# Reviewing a minibinder against HicB

The site on bacterial HicB posed a mixed chemical problem. It presented backbone groups available for hydrogen bonding, aromatic and aliphatic side chains, and several acidic residues close by. A binder had to cover nonpolar surface while leaving the neighboring polar groups with partners or access to water.

The target sequence, possibly one domain of the protein, was: MKSMVYKGYAARTEFDAEDEIFTGRIAGILDVVGFHADNVADLIAAFHEAVDDYLETCVAGDHG

The starting design, an 82-residue minibinder, was: SFRGSFYIDEEEKTFIIGVKKEDKTILYTITKKGIKIEELTENITEEEKKEMFKAFRPMLKGMAELFKEVFGMSVEEFFKKN

Predicted starting complex, target first:
Amino acid sequence: MKSMVYKGYAARTEFDAEDEIFTGRIAGILDVVGFHADNVADLIAAFHEAVDDYLETCVAGDHG
Amino acid sequence: SFRGSFYIDEEEKTFIIGVKKEDKTILYTITKKGIKIEELTENITEEEKKEMFKAFRPMLKGMAELFKEVFGMSVEEFFKKN
């Protein structure tokens, strides 16, 4: 199982050592969709949430 | 001002962690065989290596749950064996 893949989307992830924050963005899309967390487990949850929100926005925009 | 990056392949049981400071980069590859360290840029001093390793540890701490799921042991246990 690949933790950084969800519903066909991948995450590009980074860690900021100064702030001790994990950050990520959805890879391979034109929009900039980012997320962050204090640990990787929470980052994965934020990633899934970001993908779900993105898909909901895309569906709404397609029908508008 | 250290930046980290990481890639986790649970199927291949591989963690790839990059630590970057300014224009210098060290790559840590963790598998069941141990840890591989690659200095991807030149002229990294011993003091800089120690500083970059200090950034590596918080990244591993933030991955502790996933690390245990993937390797079947804690980070501490892994480094005792390797």

All structures and effects on binding described here were computed predictions, and none was measured in a laboratory.

In the starting model, Phe2 and Gly4 on the binder's first strand made backbone hydrogen bonds with target Ala17 and Phe15, respectively. Binder Phe6 lay against target Thr13, Phe22, Val40 and Leu43. From the binder's first helix, Pro58 and Met59 met target Phe15, while Gly62 and Met63 met target Val40.

Each round mutated the reference, meaning the best design so far, and was judged against it. Residues below belong to the binder unless identified as the target's.

## Round 1: Position 7

Our calculations indicated that glutamate in place of Tyr7 was neutral toward complex formation. The tyrosine, on the first strand, had no consistent partner, whereas glutamate formed a salt bridge with target Lys2. Glu11 also gained contact with target Met1, including a hydrogen bond to its backbone. These interactions may have only repaid the cost of displacing water, and the starting design remained the reference.

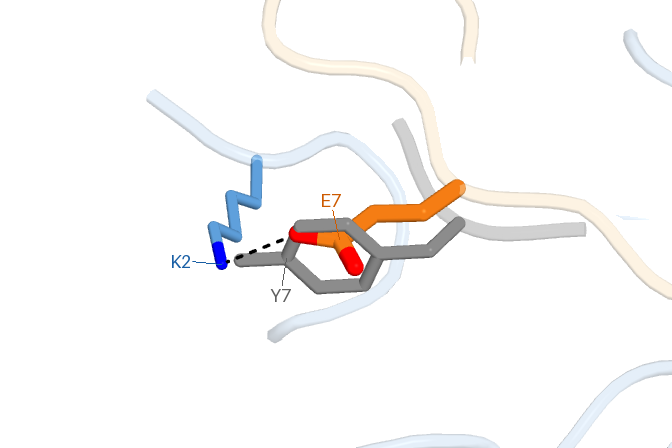
Glutamate in place of Tyr7 beside target Lys2, with the old side chain gray, the new one orange and the target residue blue. Throughout, dashed lines are the polar contacts of just the one model drawn; the discussion ignores those that don't recur across predictions.

## Round 2: Position 65

With phenylalanine in place of Glu65, the predicted affinity was about the same. Both side chains, on the first helix, only grazed target Ala41. The ring apparently found no extra surface to bury, and it was not kept.

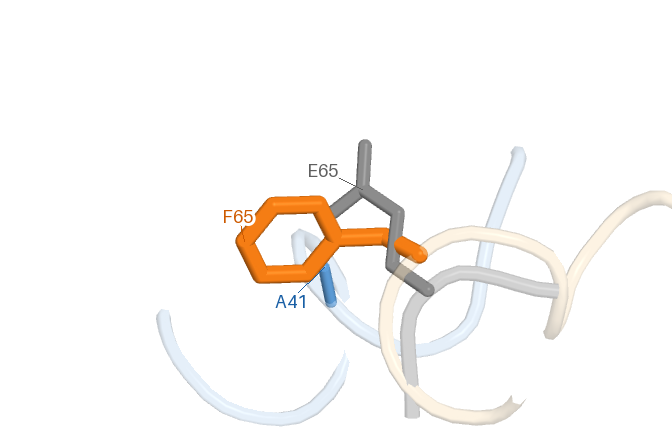
Phenylalanine in place of Glu65, with target Ala41.

## Round 3: Positions 7 and 11

Serine in place of Tyr7, together with tryptophan in place of Glu11, seemed to diminish computed affinity. Tyr7 had lacked a lasting contact, and Glu11, in a loop, had only brushed target Lys2. The variant could not be placed reliably on HicB and was dropped. Those sparse contacts did not explain the loss.

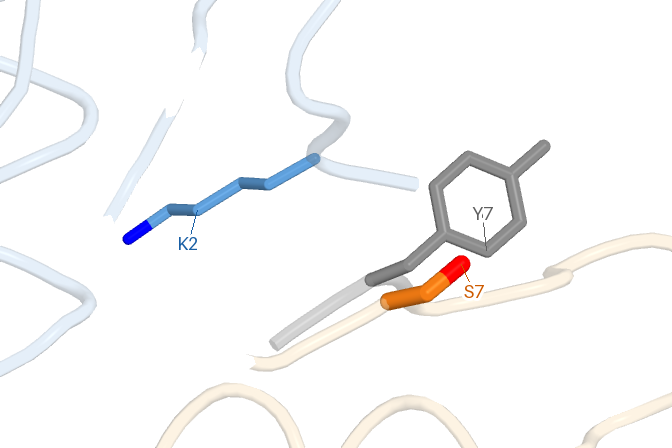
Serine in place of Tyr7, with target Lys2.

## Round 4: Position 8

Against the reference, the variant with tryptophan in place of Ile8 roughly tied on predicted affinity. The first-strand isoleucine had scarcely reached target Val40. Tryptophan lay against target Met1, Ser3, Met4 and Ile44, and its backbone hydrogen-bonded to that of target Ser3. Asp9 gained contact with target Lys2, and Glu10 gained hydrogen bonds to target Met1. Ordering the target's chain end may have cost as much as it returned. The mutation was not kept.

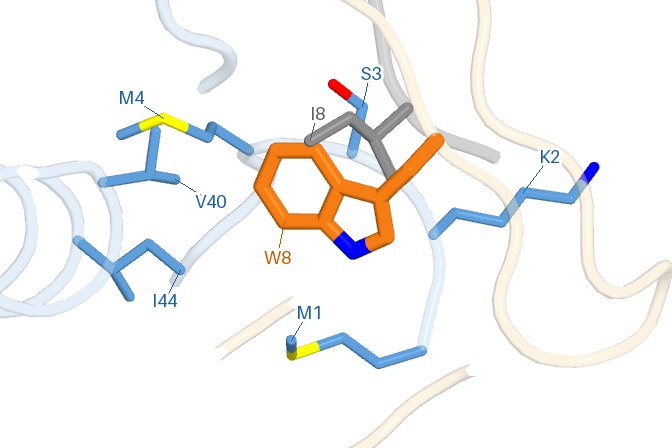
Tryptophan in place of Ile8, with target Met1, Lys2, Ser3, Met4, Val40 and Ile44.

## Round 5: Positions 18 and 28

Our calculations indicated that glutamate in place of Gly18, with phenylalanine in place of Tyr28, disfavored complex formation. Neither original residue, on the second and third strands respectively, had steadily engaged HicB, and the variant gave no dependable complex. Adding a charged side chain or removing a hydroxyl might have disturbed the binder's own fold, but the contacts offered no explanation. Both mutations were discarded.

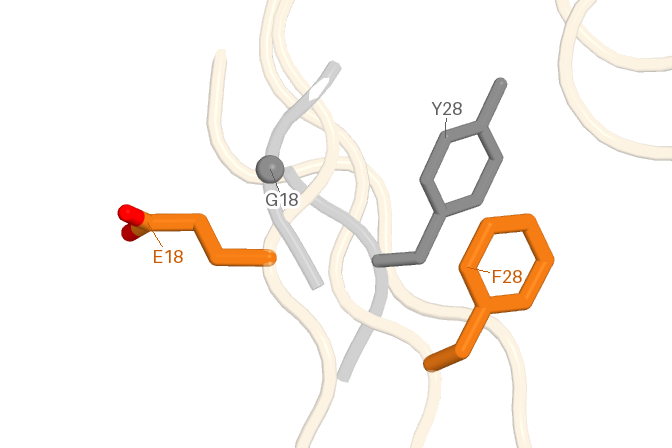
Glutamate in place of Gly18 and phenylalanine in place of Tyr28, with no target residue near enough to draw.

## Round 6: Position 20

With arginine in place of Lys20, the modelled affinity was essentially unchanged. Lysine on the second strand had no regular partner, while arginine formed a salt bridge with target Glu14. As in round 1, an added charge pair brought no evident benefit, and the reference stood.

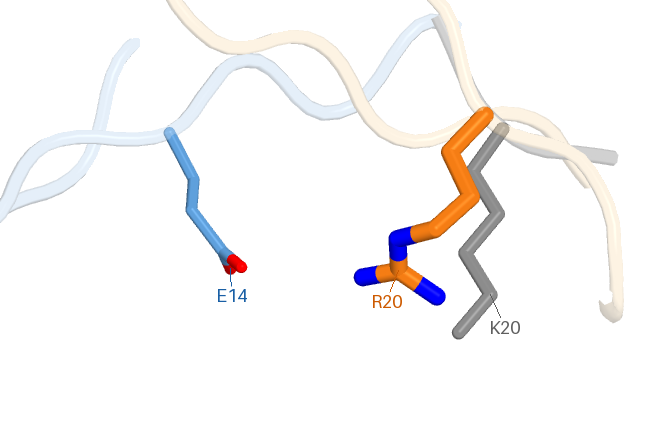
Arginine in place of Lys20, with target Glu14.

## Round 7: Positions 6 and 66

Histidine in place of Phe6, combined with glutamine in place of Leu66, appeared to lower predicted affinity. Phe6 had occupied the largely nonpolar patch around target Phe22 and Val40, while Leu66 on the first helix had lightly touched target Val40 and Ile44. No trustworthy binding arrangement emerged, and the pair was rejected. A more polar ring plausibly suited that patch less well, although the mutations were not separated.

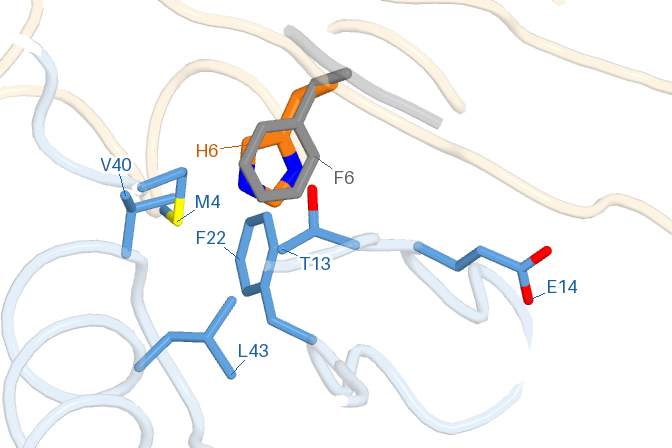
Histidine in place of Phe6, overlaid on the reference pose, with target residues including Thr13, Phe22, Val40 and Leu43.

## Round 8: Positions 10 and 65

The variant with aspartate in place of Glu10 and glutamine in place of Glu65 came out about level with the reference on computed affinity. The shorter loop residue preserved a hydrogen bond to target Ser3 and also rested against it. Gln65 made fuller contact with target Ala41. These conservative mutations altered the chemistry little and were not carried forward.

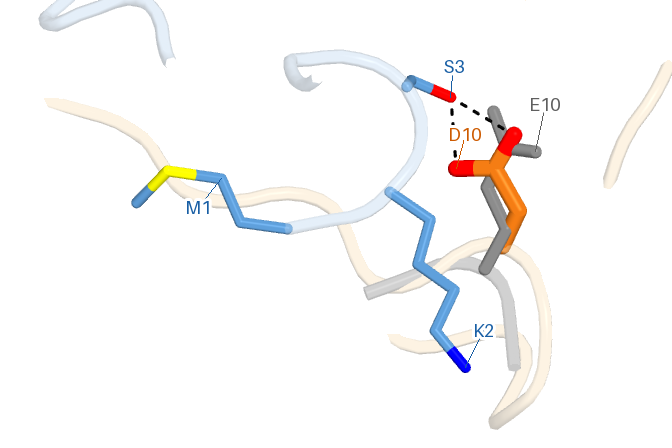
Aspartate in place of Glu10, with target Met1, Lys2 and Ser3.

## Round 9: Position 6

Our calculations indicated that aspartate in place of Phe6 disfavored complex formation. The ring had contacted target Thr13, Phe22, Val40 and Leu43, and without it the binder's placement became uncertain. This single mutation implicated position 6 directly: a short carboxylate probably covered little of the patch and was costly to remove from water. Phenylalanine stayed.

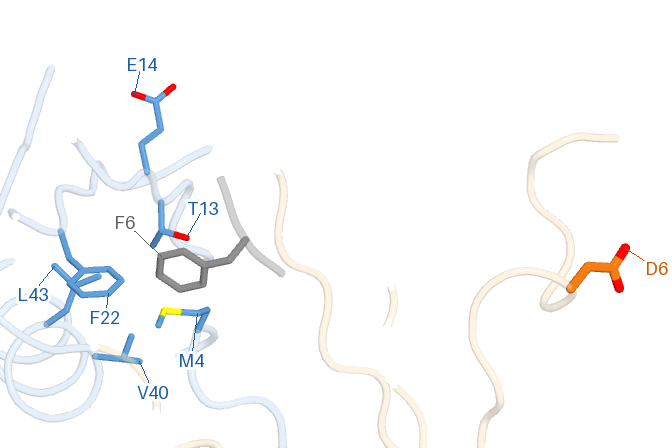
Aspartate in place of Phe6, overlaid on the reference pose, with target residues including Thr13, Phe22, Val40 and Leu43.

## Round 10: Positions 2 and 66

With isoleucine in place of Phe2 and glutamate in place of Leu66, the predicted affinity was higher. Ile2 preserved the backbone hydrogen bond to target Ala17 and added packing there. Glu66 settled against target Val40, which leucine had only skimmed, presumably using the nonpolar stem of its side chain. Arg3 also gained packing with target Glu14 and a salt bridge to target Asp16.

Isoleucine's preference for strands may have helped seat this segment, but neither mutation could be credited alone. The double mutant became the reference.

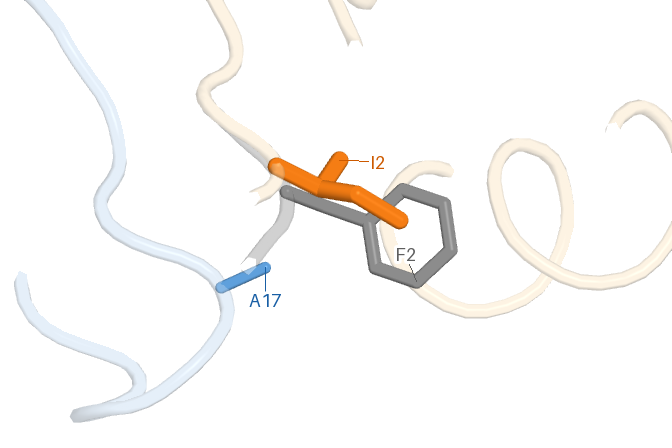
Isoleucine in place of Phe2, with target Ala17.

## Round 11: Positions 2 and 3

Threonine in place of Ile2, together with isoleucine in place of Arg3, seemed to enhance modelled affinity. Thr2 retained both the backbone bond and the packing with target Ala17. Ile3 still lay against target Glu14 but gave up arginine's salt bridges to target Glu14 and Asp16. Farther along the strand, Ile8 gained a backbone hydrogen bond with target Met1.

Both new residues were beta-branched, a shape that may have steadied the strand. They were carried forward together in the new reference.

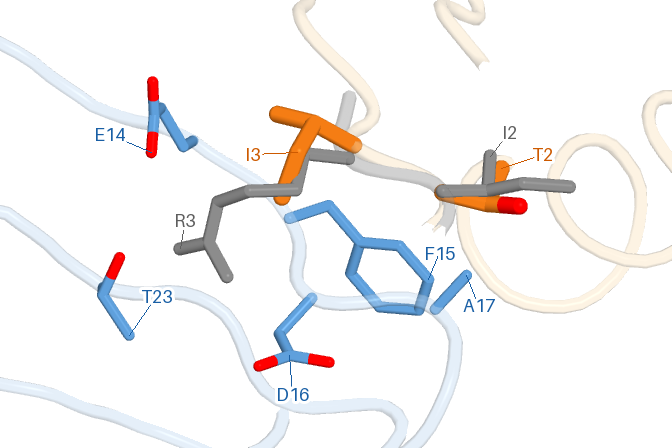
Threonine in place of Ile2 and isoleucine in place of Arg3, with target Glu14, Phe15, Asp16, Ala17 and Thr23.

## Round 12: Position 3

Against the new reference, the variant with arginine in place of Ile3 roughly tied on predicted affinity. Arginine kept the packing with target Glu14 and restored the salt bridges to target Glu14 and Asp16. This reversal pointed to Thr2 as the likelier source of the previous gain, though its unchanged contacts did not reveal why. Ile3 stayed.

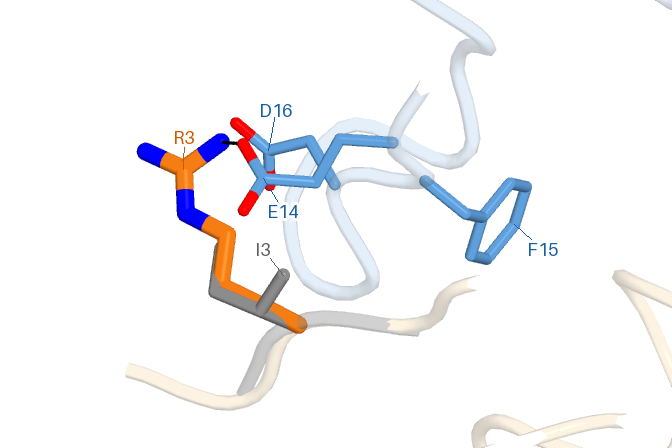
Arginine in place of Ile3, with target Glu14, Phe15 and Asp16.

## Round 13: Positions 10 and 62

Our calculations indicated that tryptophan in place of Glu10, with glutamine in place of Gly62, strongly disfavored complex formation. Glu10 had no persistent contact in this reference, but Gly62 had made a backbone hydrogen bond with target Val40. The variant had no reliable docked structure and was discarded. A side chain at position 62 may have obstructed the helix's close approach, although the tryptophan could also have contributed.

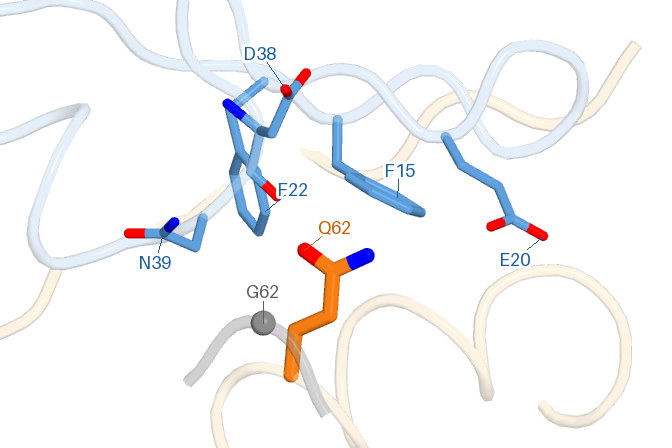
Glutamine in place of Gly62, with target Phe15, Glu20, Phe22, Asp38 and Asn39.

## Round 14: Position 16

With leucine in place of Ile16, the expected affinity was about the same. Neither residue maintained contact with HicB from the second strand. The backbone bond between Ile8 and target Met1 disappeared, suggesting that it had contributed little. The reference was retained.

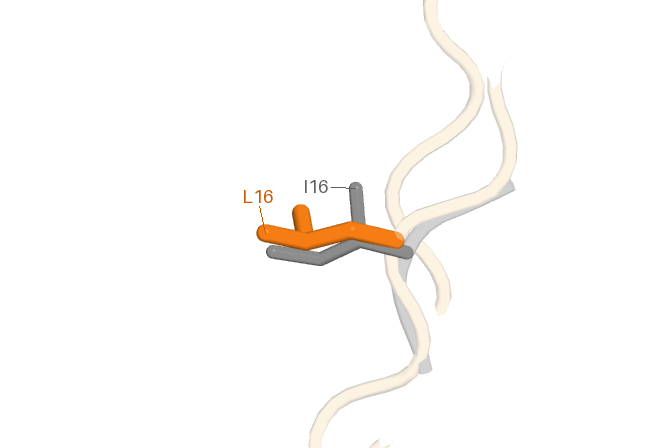
Leucine in place of Ile16, with no target residue close enough to show.

## Round 15: Positions 7 and 62

Asparagine in place of Tyr7, along with tryptophan in place of Gly62, appeared to reduce computed affinity sharply. Tyr7 had made only glancing contact with target Met1, whereas Gly62 had bonded to the backbone of target Val40. No convincing complex was obtained, and the pair was dropped. Crowding by the bulky indole was a plausible cause, though it was not tested alone.

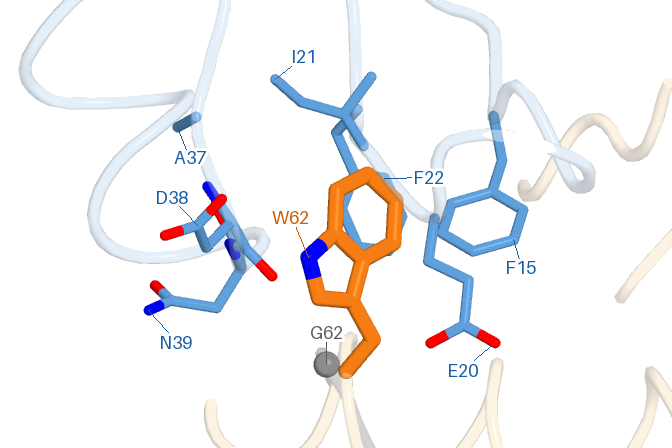
Tryptophan in place of Gly62, overlaid on the reference pose, with target residues including Phe15, Phe22, Asp38 and Asn39.

## Round 16: Positions 6 and 63

Against the reference, the variant with threonine in place of Phe6 and leucine in place of Met63 lost heavily on predicted affinity. Phe6 had nestled among target Met4, Thr13, Phe22 and Val40, and Met63 had reached the same valine from the helix. The variant's position on HicB was unresolved. Shorter, branched side chains may have left this shared patch poorly filled, and neither mutation was kept.

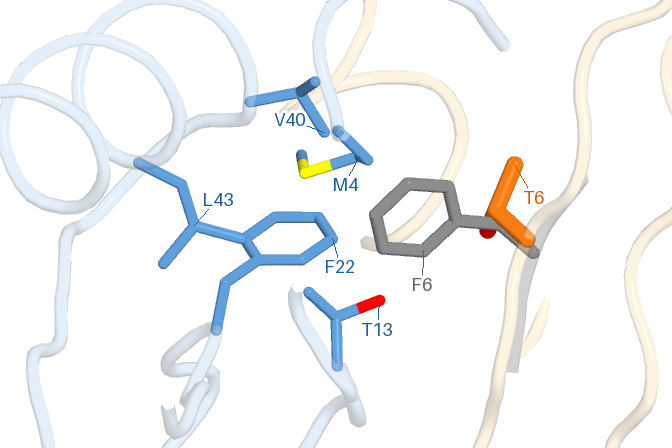
Threonine in place of Phe6, overlaid on the reference pose, with target Met4, Thr13, Phe22, Val40 and Leu43.

## Round 17: Positions 62 and 66

Our calculations indicated that leucine in place of Gly62, with tryptophan in place of Glu66, strongly disfavored complex formation. Alongside the Gly62 backbone bond, Glu66 had leaned on target Val40 and hydrogen-bonded to the backbone of target Ala41. The variant could not be positioned with confidence and was rejected. Added bulk on successive turns may have held the helix away from the target.

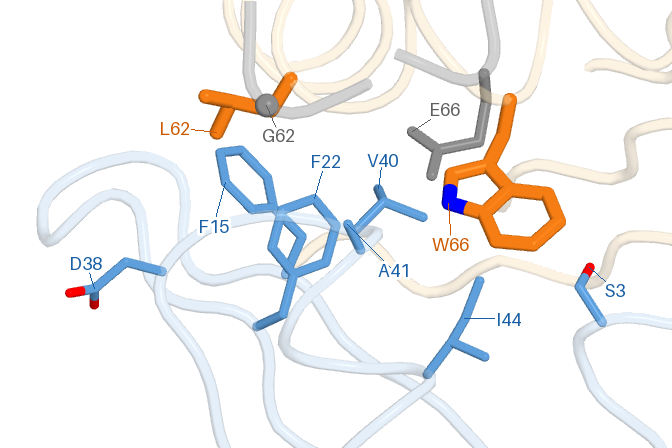
Leucine in place of Gly62 and tryptophan in place of Glu66, with target residues including Phe22, Val40, Ala41 and Ile44.

## Round 18: Position 6

With leucine in place of Phe6, the modelled affinity was far lower. The ring had contacted target Met4, Thr13, Phe22 and Val40, while the leucine variant yielded no credible bound arrangement. Hydrophobicity alone therefore seemed insufficient, and the patch probably needed the ring's reach and flat shape. Phe6 was retained.

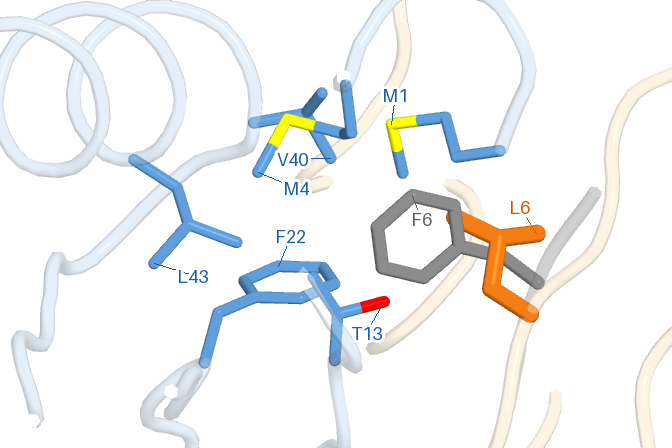
Leucine in place of Phe6, with target Met1, Met4, Thr13, Phe22, Val40 and Leu43.

## Round 19: Position 58

Leucine in place of Pro58 seemed to enhance predicted affinity greatly. Both residues lay against target Phe15 and Glu20, so no new partner explained the gain. Leucine may have covered the target's aromatic ring more fully, or steadied the first helix by restoring the backbone amide hydrogen that proline lacked. This variant became the reference.

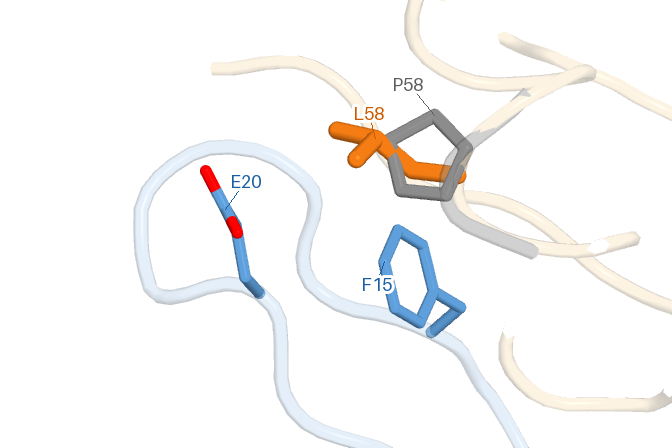
Leucine in place of Pro58, with target Phe15 and Glu20.

## The resulting design

The round 19 variant was the best overall, with far better predicted binding than the start and a confidently modelled interface. It carried threonine in place of Phe2, isoleucine in place of Arg3, leucine in place of Pro58 and glutamate in place of Leu66.

Its sequence was: STIGSFYIDEEEKTFIIGVKKEDKTILYTITKKGIKIEELTENITEEEKKEMFKAFRLMLKGMAEEFKEVFGMSVEEFFKKN

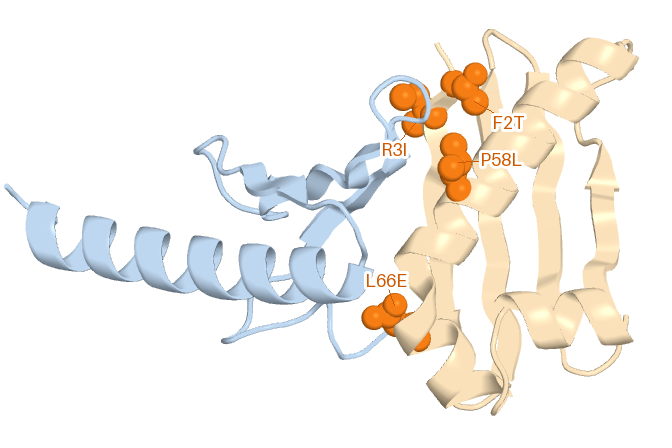
The whole final complex, with HicB pale blue, the binder pale orange and the side chains that differ from the start as orange spheres.

## What HicB asked of a binder

The predictions favored a first strand paired to target Ala17 and Phe15 through the backbones of Thr2 and Gly4. Threonine appeared the best of the residues tried at position 2, while position 3 accepted isoleucine or arginine against target Glu14. The clearest side-chain requirement was phenylalanine at position 6, facing target Met4, Thr13, Phe22 and Val40. Every variant that replaced it fared worse, whether the substitute was charged, polar or aliphatic.

On the first helix, the predictions favored leucine at position 58 against target Phe15. Met59 covered target Phe15 and Phe22, and Met63 covered target Val40, although neither methionine was varied alone. Glutamate fitted position 66, contacting target Val40 and the backbone of target Ala41, but its benefit was never isolated. Side chains at position 62 looked best avoided, since every variant lacking that glycine fared far worse, albeit always with a second mutation.

Extra salt bridges and added contacts with the target's amino terminus brought no clear computed gain, and mutating Gly18 and Tyr28 together was unfavorable despite their lack of steady target contacts. Overall, the predictions favored preserving the backbone pairing, the Phe6 ring and the close approach at Gly62, with a nonpolar, helix-forming residue at position 58.